Biochemist: The target is a DNA transformation protein from Gammaproteobacteria, and the binder is a nanobody.

Target: MSANQFANSLHDVFSTFGPIHLKRMFGGHGVFSQGKMFALVVSDQLYIKVDAGMKQALEERGYSPFTYVRQGKTIALSYMEAPEEIYDDPDDACDWARQAYAAALAGK

Starting nanobody: QLQLVESGGGLVQAGGSMRLSCAASGTSRILIAGWHRQAPGKQRELVAKILGRLTFYDDSVKGRFTISRDNTKNTVYLQMNSLKVEDTAVYYCAASPPGGLTKEYWGQGTQVTVSS

Predicted starting complex, target first:
């Protein structure tokens, strides 16, 4: 599979939300809209920026936060696994992206 | 919990076609499914993956293989056309349910042999 195939598909996934920009970072990609990162991709998995309410809602559905290891410790970022409907319906993807973008603006 | 059983493998002449099936059973639904293959003496490689309406293919099979799924039968398919001798391998179905970095489930594999 080509190295960026999944990340490049996100232009289509978020087509209703609007144009996105992908920047390579930390072994994956940051997903940006209008200069603000609202999602990230690592190991062909999409994570969206969340506020506390979004985090709670996604955890109740069984989704997990993005984590990484730094100096032997597991660090969790305010990003959660993208819910399944993002991949099936561009309108659902748009709704989630708008919430993620708002969360990113609020939490600098 | 998922259990995956592959079927449809066998012997086929180069240029021929074959469809593999991966029947899933258990209490979990499929979020991501894929087909991998392992040729003799080589590492297992991803061939095709399906995630919602999105499909992804290795460059070596693009245009020749098609992954699809039928949610009413809880089954994932790999249609293989224009088969080449180098497609000879054991083909494995793999699938993951929604909800995180959960364990990927694997089938036992089905042999595909392409003769010249």
């Amino acid at each position: 599979m080509s190295a960026n195939q999944f990340a490049n598909s996100l232009h289509d996934v978020f087509s209703t939300f609007g144009p996105i920009h992908l920047k390579r970072m930390f072994g994956g990609h940051g997903v940006f809209s209008q200069g603000k990162m609202f999602a990230l991709v690592v190991s062909d998995q999409l994570y969206i920026k969340v506020d506390a309410g979004m985090k709670q809602a996604l955890e109740e559905r069984g989704y997990s936060p993005f984590t990484y290891v730094r100096q032997g410790k597991t660090i969790a970022l305010s990003y959660m696994e993208a819910p399944e409907e993002i991949y099936d319906d561009p309108d659902d993807a748009c709704d989630w992206a708008r919430q993620a973008y708002a969360a990113a603006l609020a939490g600098k | 919990q998922l259990q995956l059983v592959e079927s449809g493998g066998g012997l086929v002449q180069a240029g021929g076609s074959m469809r593999l099936s991966c029947a899933a059973s258990g209490t979990s639904r499929i979020l991501i499914a894929g087909w991998h293959r392992q040729a003799p003496g080589k590492q297992r490689e991803l061939v095709a993956k399906i995630l919602g309406r999105l499909t992804f293919y290795d460059d070596s099979v693009k245009g020749r293989f098609t992954i699809s799924r039928d949610n009413t039968k809880n089954t994932v398919y790999l249609q293989m056309n224009s088969l080449k001798v180098e497609d000879t391998a054991v083909y494995y179905c793999a699938a993951s349910p929604p909800g995180g970095l959960t364990k990927e489930y694997w089938g036992q594999g089905t042999q595909v042999t392409v003769s010249s």

Where is the site?

Structural biologist: Numbering each chain sequentially, the binder's CDR2 lies against the target's N-terminal region and Tyr87, CDR1 meets target Glu84, and CDR3 reaches target Tyr63 and Glu81. Every structure and binding change here is a computational prediction, not an observation.

Biochemist: Does Leu101→Val in CDR3 favour or disfavour binding?

Structural biologist: It is predicted to favour binding and becomes the template for further substitutions. Leucine only grazes target Gln45, Tyr47 and Glu81, whereas valine rests against Gln45. Binder Gly99 gains hydrogen bonds to target Gly62 and Ser64, so the shorter side chain may let the loop settle.

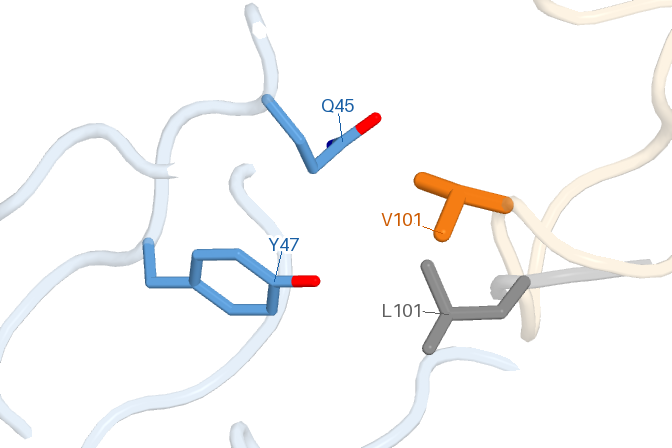
Leu101→Val, with the old side chain gray, the new one orange, and target Gln45 and Tyr47 blue. These views use one predicted model apiece and draw its polar contacts as dashes; the discussion ignores those that don't recur across predictions.

Biochemist: Should Gly99→Tyr with Gly100→Ala go into affinity maturation?

Structural biologist: No, the pair greatly undermines predicted binding. The backbone hydrogen bonds from binder Gly99 to target Gly62, Ser64 and Glu81 disappear. Tyrosine merely brushes target Arg61 and Tyr63, and alanine finds no lasting contact.

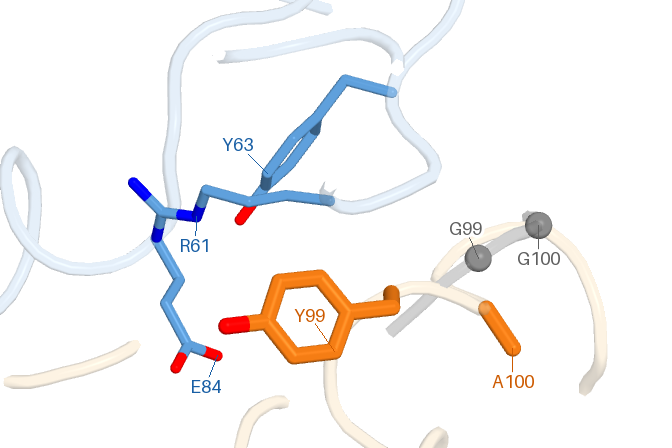
Gly99→Tyr and Gly100→Ala near target Arg61, Tyr63 and Glu84, with the old binder overlaid on the new pose.

Biochemist: After Tyr57→Leu in CDR2 and Gly100→Asn, does the binder attach better?

Structural biologist: No, it is expected to attach about as before, so the template stays. Binder Asn100 and Val101 gain backbone hydrogen bonds to target Glu81. Losses may offset this: position 57's backbone bond to target Gln5, and binder Arg53's salt bridge to target Asp12.

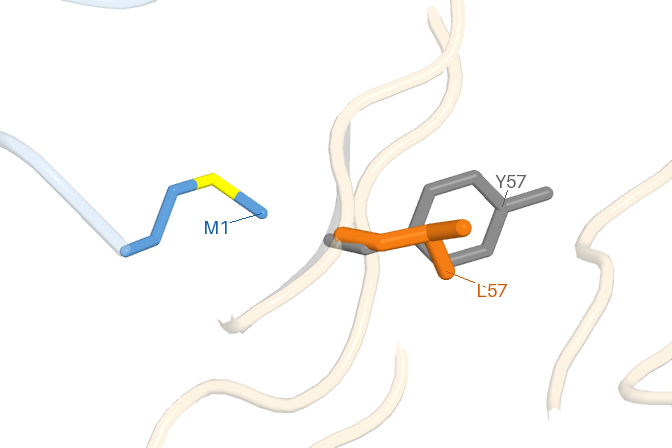
Tyr57→Leu beside target Met1.

Biochemist: Does Gly99→Thr with Gly100→Lys tend to improve or spoil binding?

Structural biologist: It spoils modelled binding badly. Threonine touches target Gly62 without glycine's hydrogen bonds, and lysine has no steady partner. New salt bridges form to target Asp88, but the one between binder Lys49 and target Asp44 breaks.

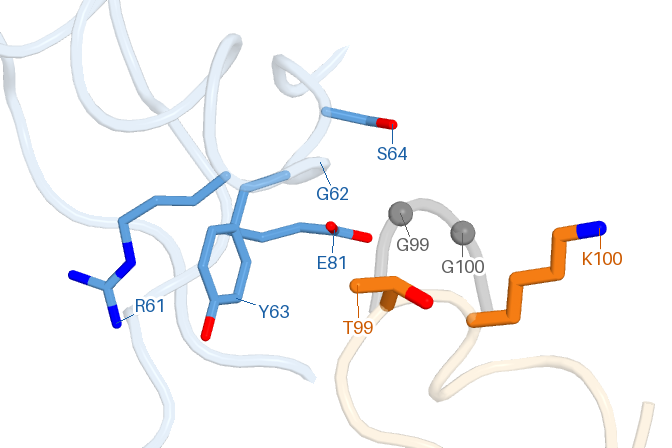
Gly99→Thr and Gly100→Lys near target Gly62, Ser64 and Glu81.

Biochemist: Does the CDR2 mutant Gly52→Ser bind more strongly or more poorly than the template?

Structural biologist: More poorly, by prediction. Serine contacts target Tyr87 and hydrogen-bonds to Asp88, both of which glycine hardly reaches. However, neighbouring binder Arg53 loses its backbone bonds to those residues, suggesting that a side chain here disturbs the turn.

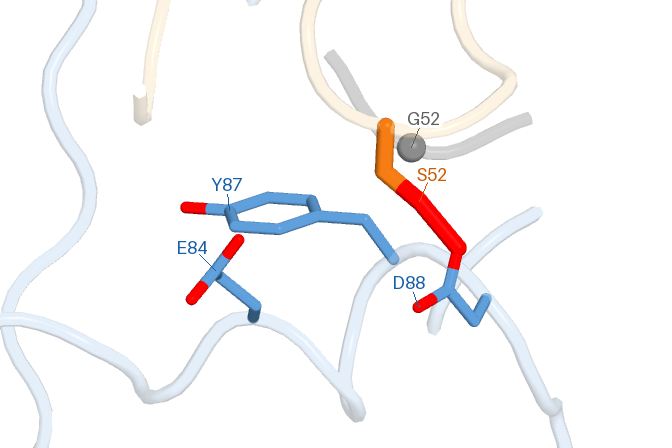
Gly52→Ser beside target Tyr87 and Asp88.

Biochemist: Is Gly99→Asn alone favourable or unfavourable?

Structural biologist: It disfavours predicted binding. Asparagine leans on target Gly62 but loses the backbone hydrogen bonds. Glycine's flexibility probably lets this stretch fit against the target loop.

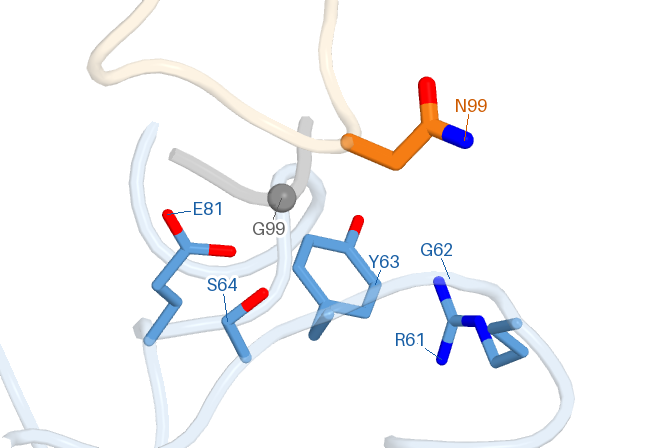
Gly99→Asn near target Gly62, Ser64 and Glu81.

Biochemist: Should Pro98→Arg with Gly100→Asn, both in CDR3, go forward?

Structural biologist: Yes, the pair boosts computed binding and gives the new template. Proline contacts only target Tyr63, while arginine also reaches Gly62, hydrogen-bonds to Tyr63 and the Arg61 backbone, and pairs its charge with Glu84. Binder Asn100 and Val101 gain backbone bonds to target Glu81, so either substitution could contribute.

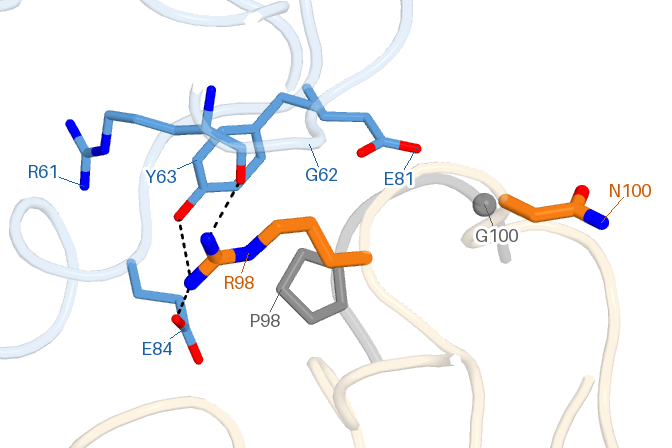
Pro98→Arg and Gly100→Asn among target Arg61, Tyr63, Glu81 and Glu84.

Biochemist: With Leu31→Ser in CDR1, Leu51→Ile in CDR2 and Arg98→Pro, does it attach better?

Structural biologist: No, it is predicted to attach far less well. Serine scarcely reaches target Glu84, where leucine packs, and isoleucine keeps target Tyr87 but loses Phe6. Proline gives up arginine's salt bridge and hydrogen bonds. Their separate costs are unclear.

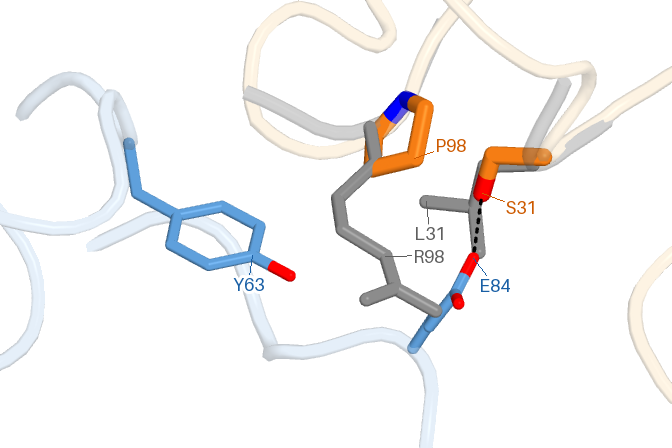
Arg98→Pro and Leu31→Ser near target Tyr63 and Glu84, with the old binder overlaid on the new pose.

Biochemist: Do Leu31→Ile, Ile32→Ser and Leu51→Ile together improve or spoil binding?

Structural biologist: They improve predicted binding, and this mutant becomes the template. Binder Ile31 keeps the packing against target Glu84, and binder Ile51 that against target Phe6 and Tyr87. At position 32, a small polar serine turns a glancing contact with target Gln45 into a hydrogen bond. That may help, though its effect is not isolated.

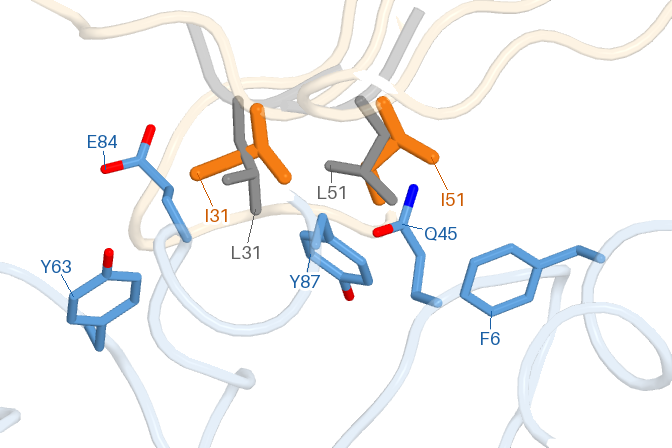
Leu51→Ile and Leu31→Ile with target Phe6, Glu84 and Tyr87.

Biochemist: Is the Arg98→His mutant stronger or weaker than the template?

Structural biologist: Its modelled binding is far weaker. Histidine keeps the contacts with target Arg61, Gly62 and Tyr63 but loses the Glu84 salt bridge. Being shorter and mostly neutral, it probably lacks the necessary reach and charge.

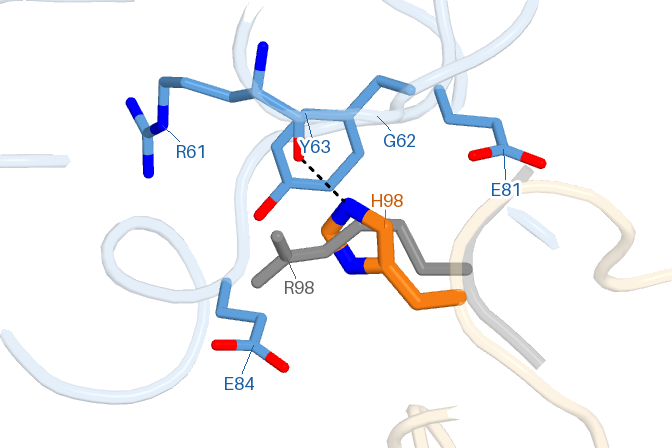
Arg98→His among target Arg61, Tyr63 and Glu84.

Biochemist: Does Ile30→Lys in CDR1 favour or disfavour binding?

Structural biologist: It strongly disfavours binding in the prediction. Both residues only skim target Glu84, so direct contacts do not explain it. Binder Ser32 loses its bond to target Gln45, perhaps because CDR1 rearranges.

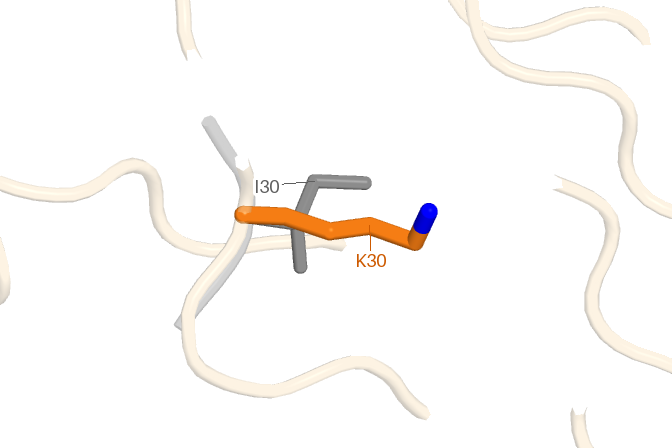
Ile30→Lys, with no target residue close enough to draw.

Biochemist: Should Ser32→Gly, Gly52→Ile and Phe56→Tyr enter affinity maturation together?

Structural biologist: No, they severely undermine computed binding, and the binder adopts another pose. Isoleucine gains contacts with target Phe6, Val13 and Tyr87, but glycine loses the bond to target Gln45. Tyrosine retains none of phenylalanine's packing against target Met1, Gln5, Phe6 and Ser9.

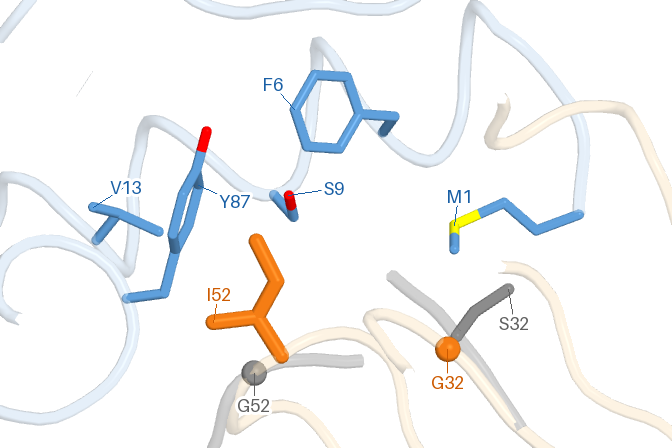
Gly52→Ile and Ser32→Gly near target Met1, Phe6, Val13 and Tyr87, with the old binder overlaid on the new pose.

Biochemist: Does the binder attach better after Ile51→Asp?

Structural biologist: No, it is expected to attach far less well, and it cannot be placed reliably on the target. Isoleucine sits against target Phe6 and Tyr87, an aromatic patch where burying a charge is probably costly.

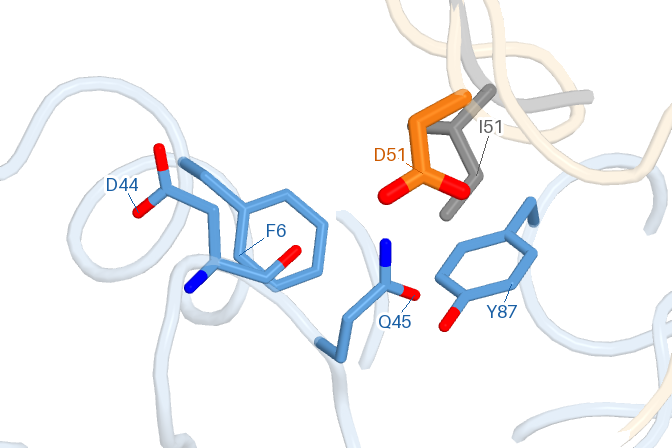
Ile51→Asp overlaid on the template's pose, near target Phe6 and Tyr87.

Biochemist: Does Ile30→Lys with Arg53→Leu tend to improve or spoil binding?

Structural biologist: It greatly spoils predicted binding. Lysine now contacts target Glu84 and forms a salt bridge with Asp88, while leucine trades arginine's backbone bond to target Asp88 for one to Tyr87. The pose shifts, and binder Arg29 and Ile31 lose their packing against target Glu84.

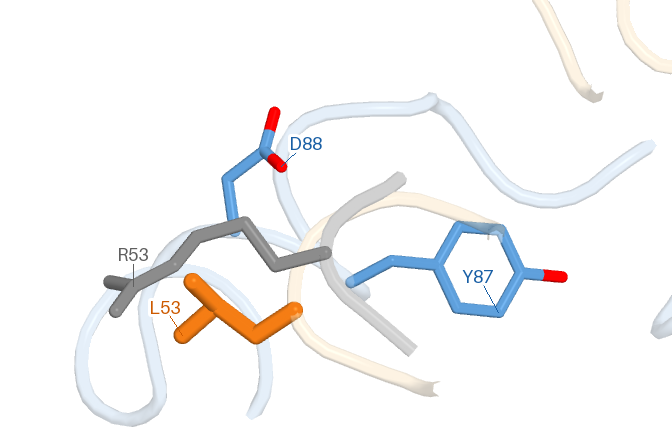
Arg53→Leu beside target Tyr87 and Asp88.

Biochemist: Does the Val101→Lys mutant bind more strongly or more poorly?

Structural biologist: Far more poorly, as modelled. Valine nestles against target Gln45, Tyr47 and Glu81, whereas lysine only brushes target Arg61 and Gly62 in a shifted pose. A long, charged side chain seems a poor fit for that niche.

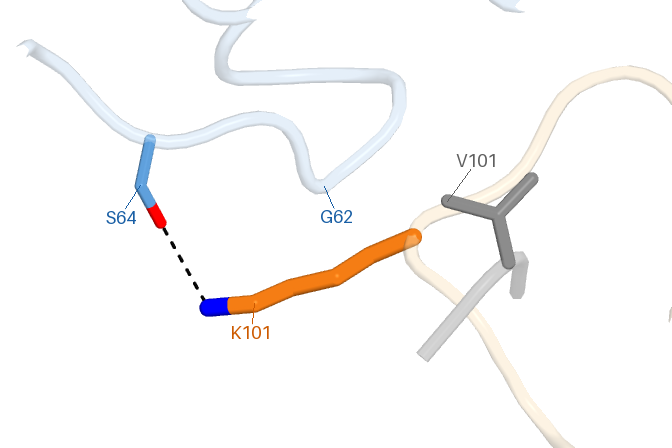
Val101→Lys near target Gly62 and Ser64, with the old binder overlaid on the new pose.

Biochemist: Is Phe56→Ile in CDR2 favourable or unfavourable?

Structural biologist: It disfavours computed binding. Isoleucine keeps target Gln5 and Phe6 but loses Met1 and Ser9, and binder Asp58 also lets go of Met1. The broad ring presumably spans this surface better.

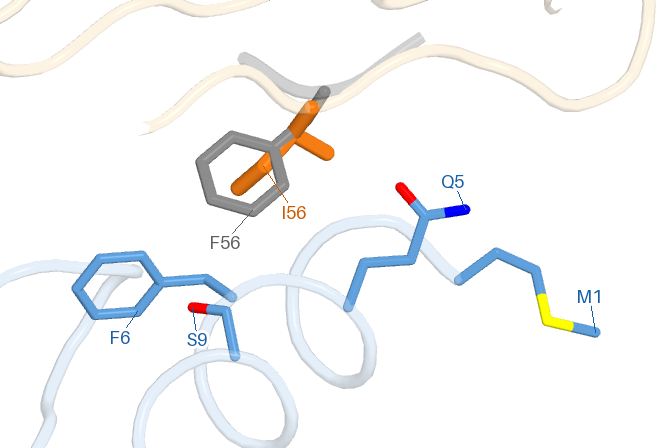
Phe56→Ile with target Met1, Gln5, Phe6 and Ser9.

Biochemist: Should Ile31→Thr go forward?

Structural biologist: No, it undermines predicted binding. The smaller, polar threonine hardly meets target Glu84, suggesting that isoleucine's nonpolar bulk is useful even beside a charged residue.

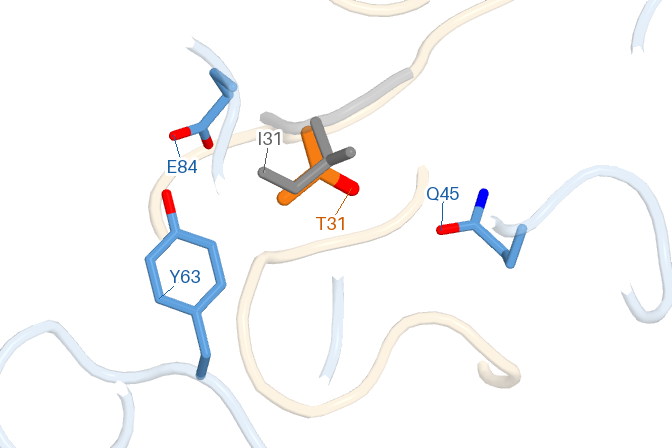
Ile31→Thr near target Gln45, Tyr63 and Glu84.

Biochemist: Which design is best overall?

Structural biologist: The template carrying Leu31→Ile, Ile32→Ser, Leu51→Ile, Pro98→Arg, Gly100→Asn and Leu101→Val. It is predicted to bind far better than the starting nanobody, with a confidently modelled interface.

Final sequence: QLQLVESGGGLVQAGGSMRLSCAASGTSRIISAGWHRQAPGKQRELVAKIIGRLTFYDDSVKGRFTISRDNTKNTVYLQMNSLKVEDTAVYYCAASPRGNVTKEYWGQGTQVTVSS

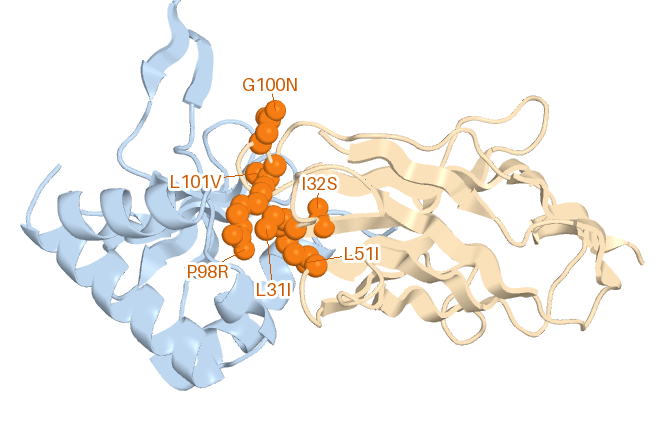
The final complex, with the target pale blue, the binder pale orange and the substituted side chains as orange spheres.

Biochemist: What does this target want from a binder?

Structural biologist: In CDR2, the predictions favour hydrophobic packing, with Phe56 across the target's N-terminal region and an aliphatic residue at 51 against target Phe6 and Tyr87. Nearby, binder Lys49 pairs with target Asp44, and binder Arg53 holds target Asp88.

Around target Glu84, they favour positive charge from binder Arg29 and Arg98, plus nonpolar bulk at 31. The CDR3 backbone from 99 to 101 hydrogen-bonds to target Glu81, while the binder's compact Val101 and polar Ser32 meet target Gln45.

They argue against replacing binder Gly52 or Gly99, putting lysine at 30 or 101 or aspartate at 51, and shrinking the side chains at 31, 56 or 98. A new contact may not pay if it costs existing backbone hydrogen bonds.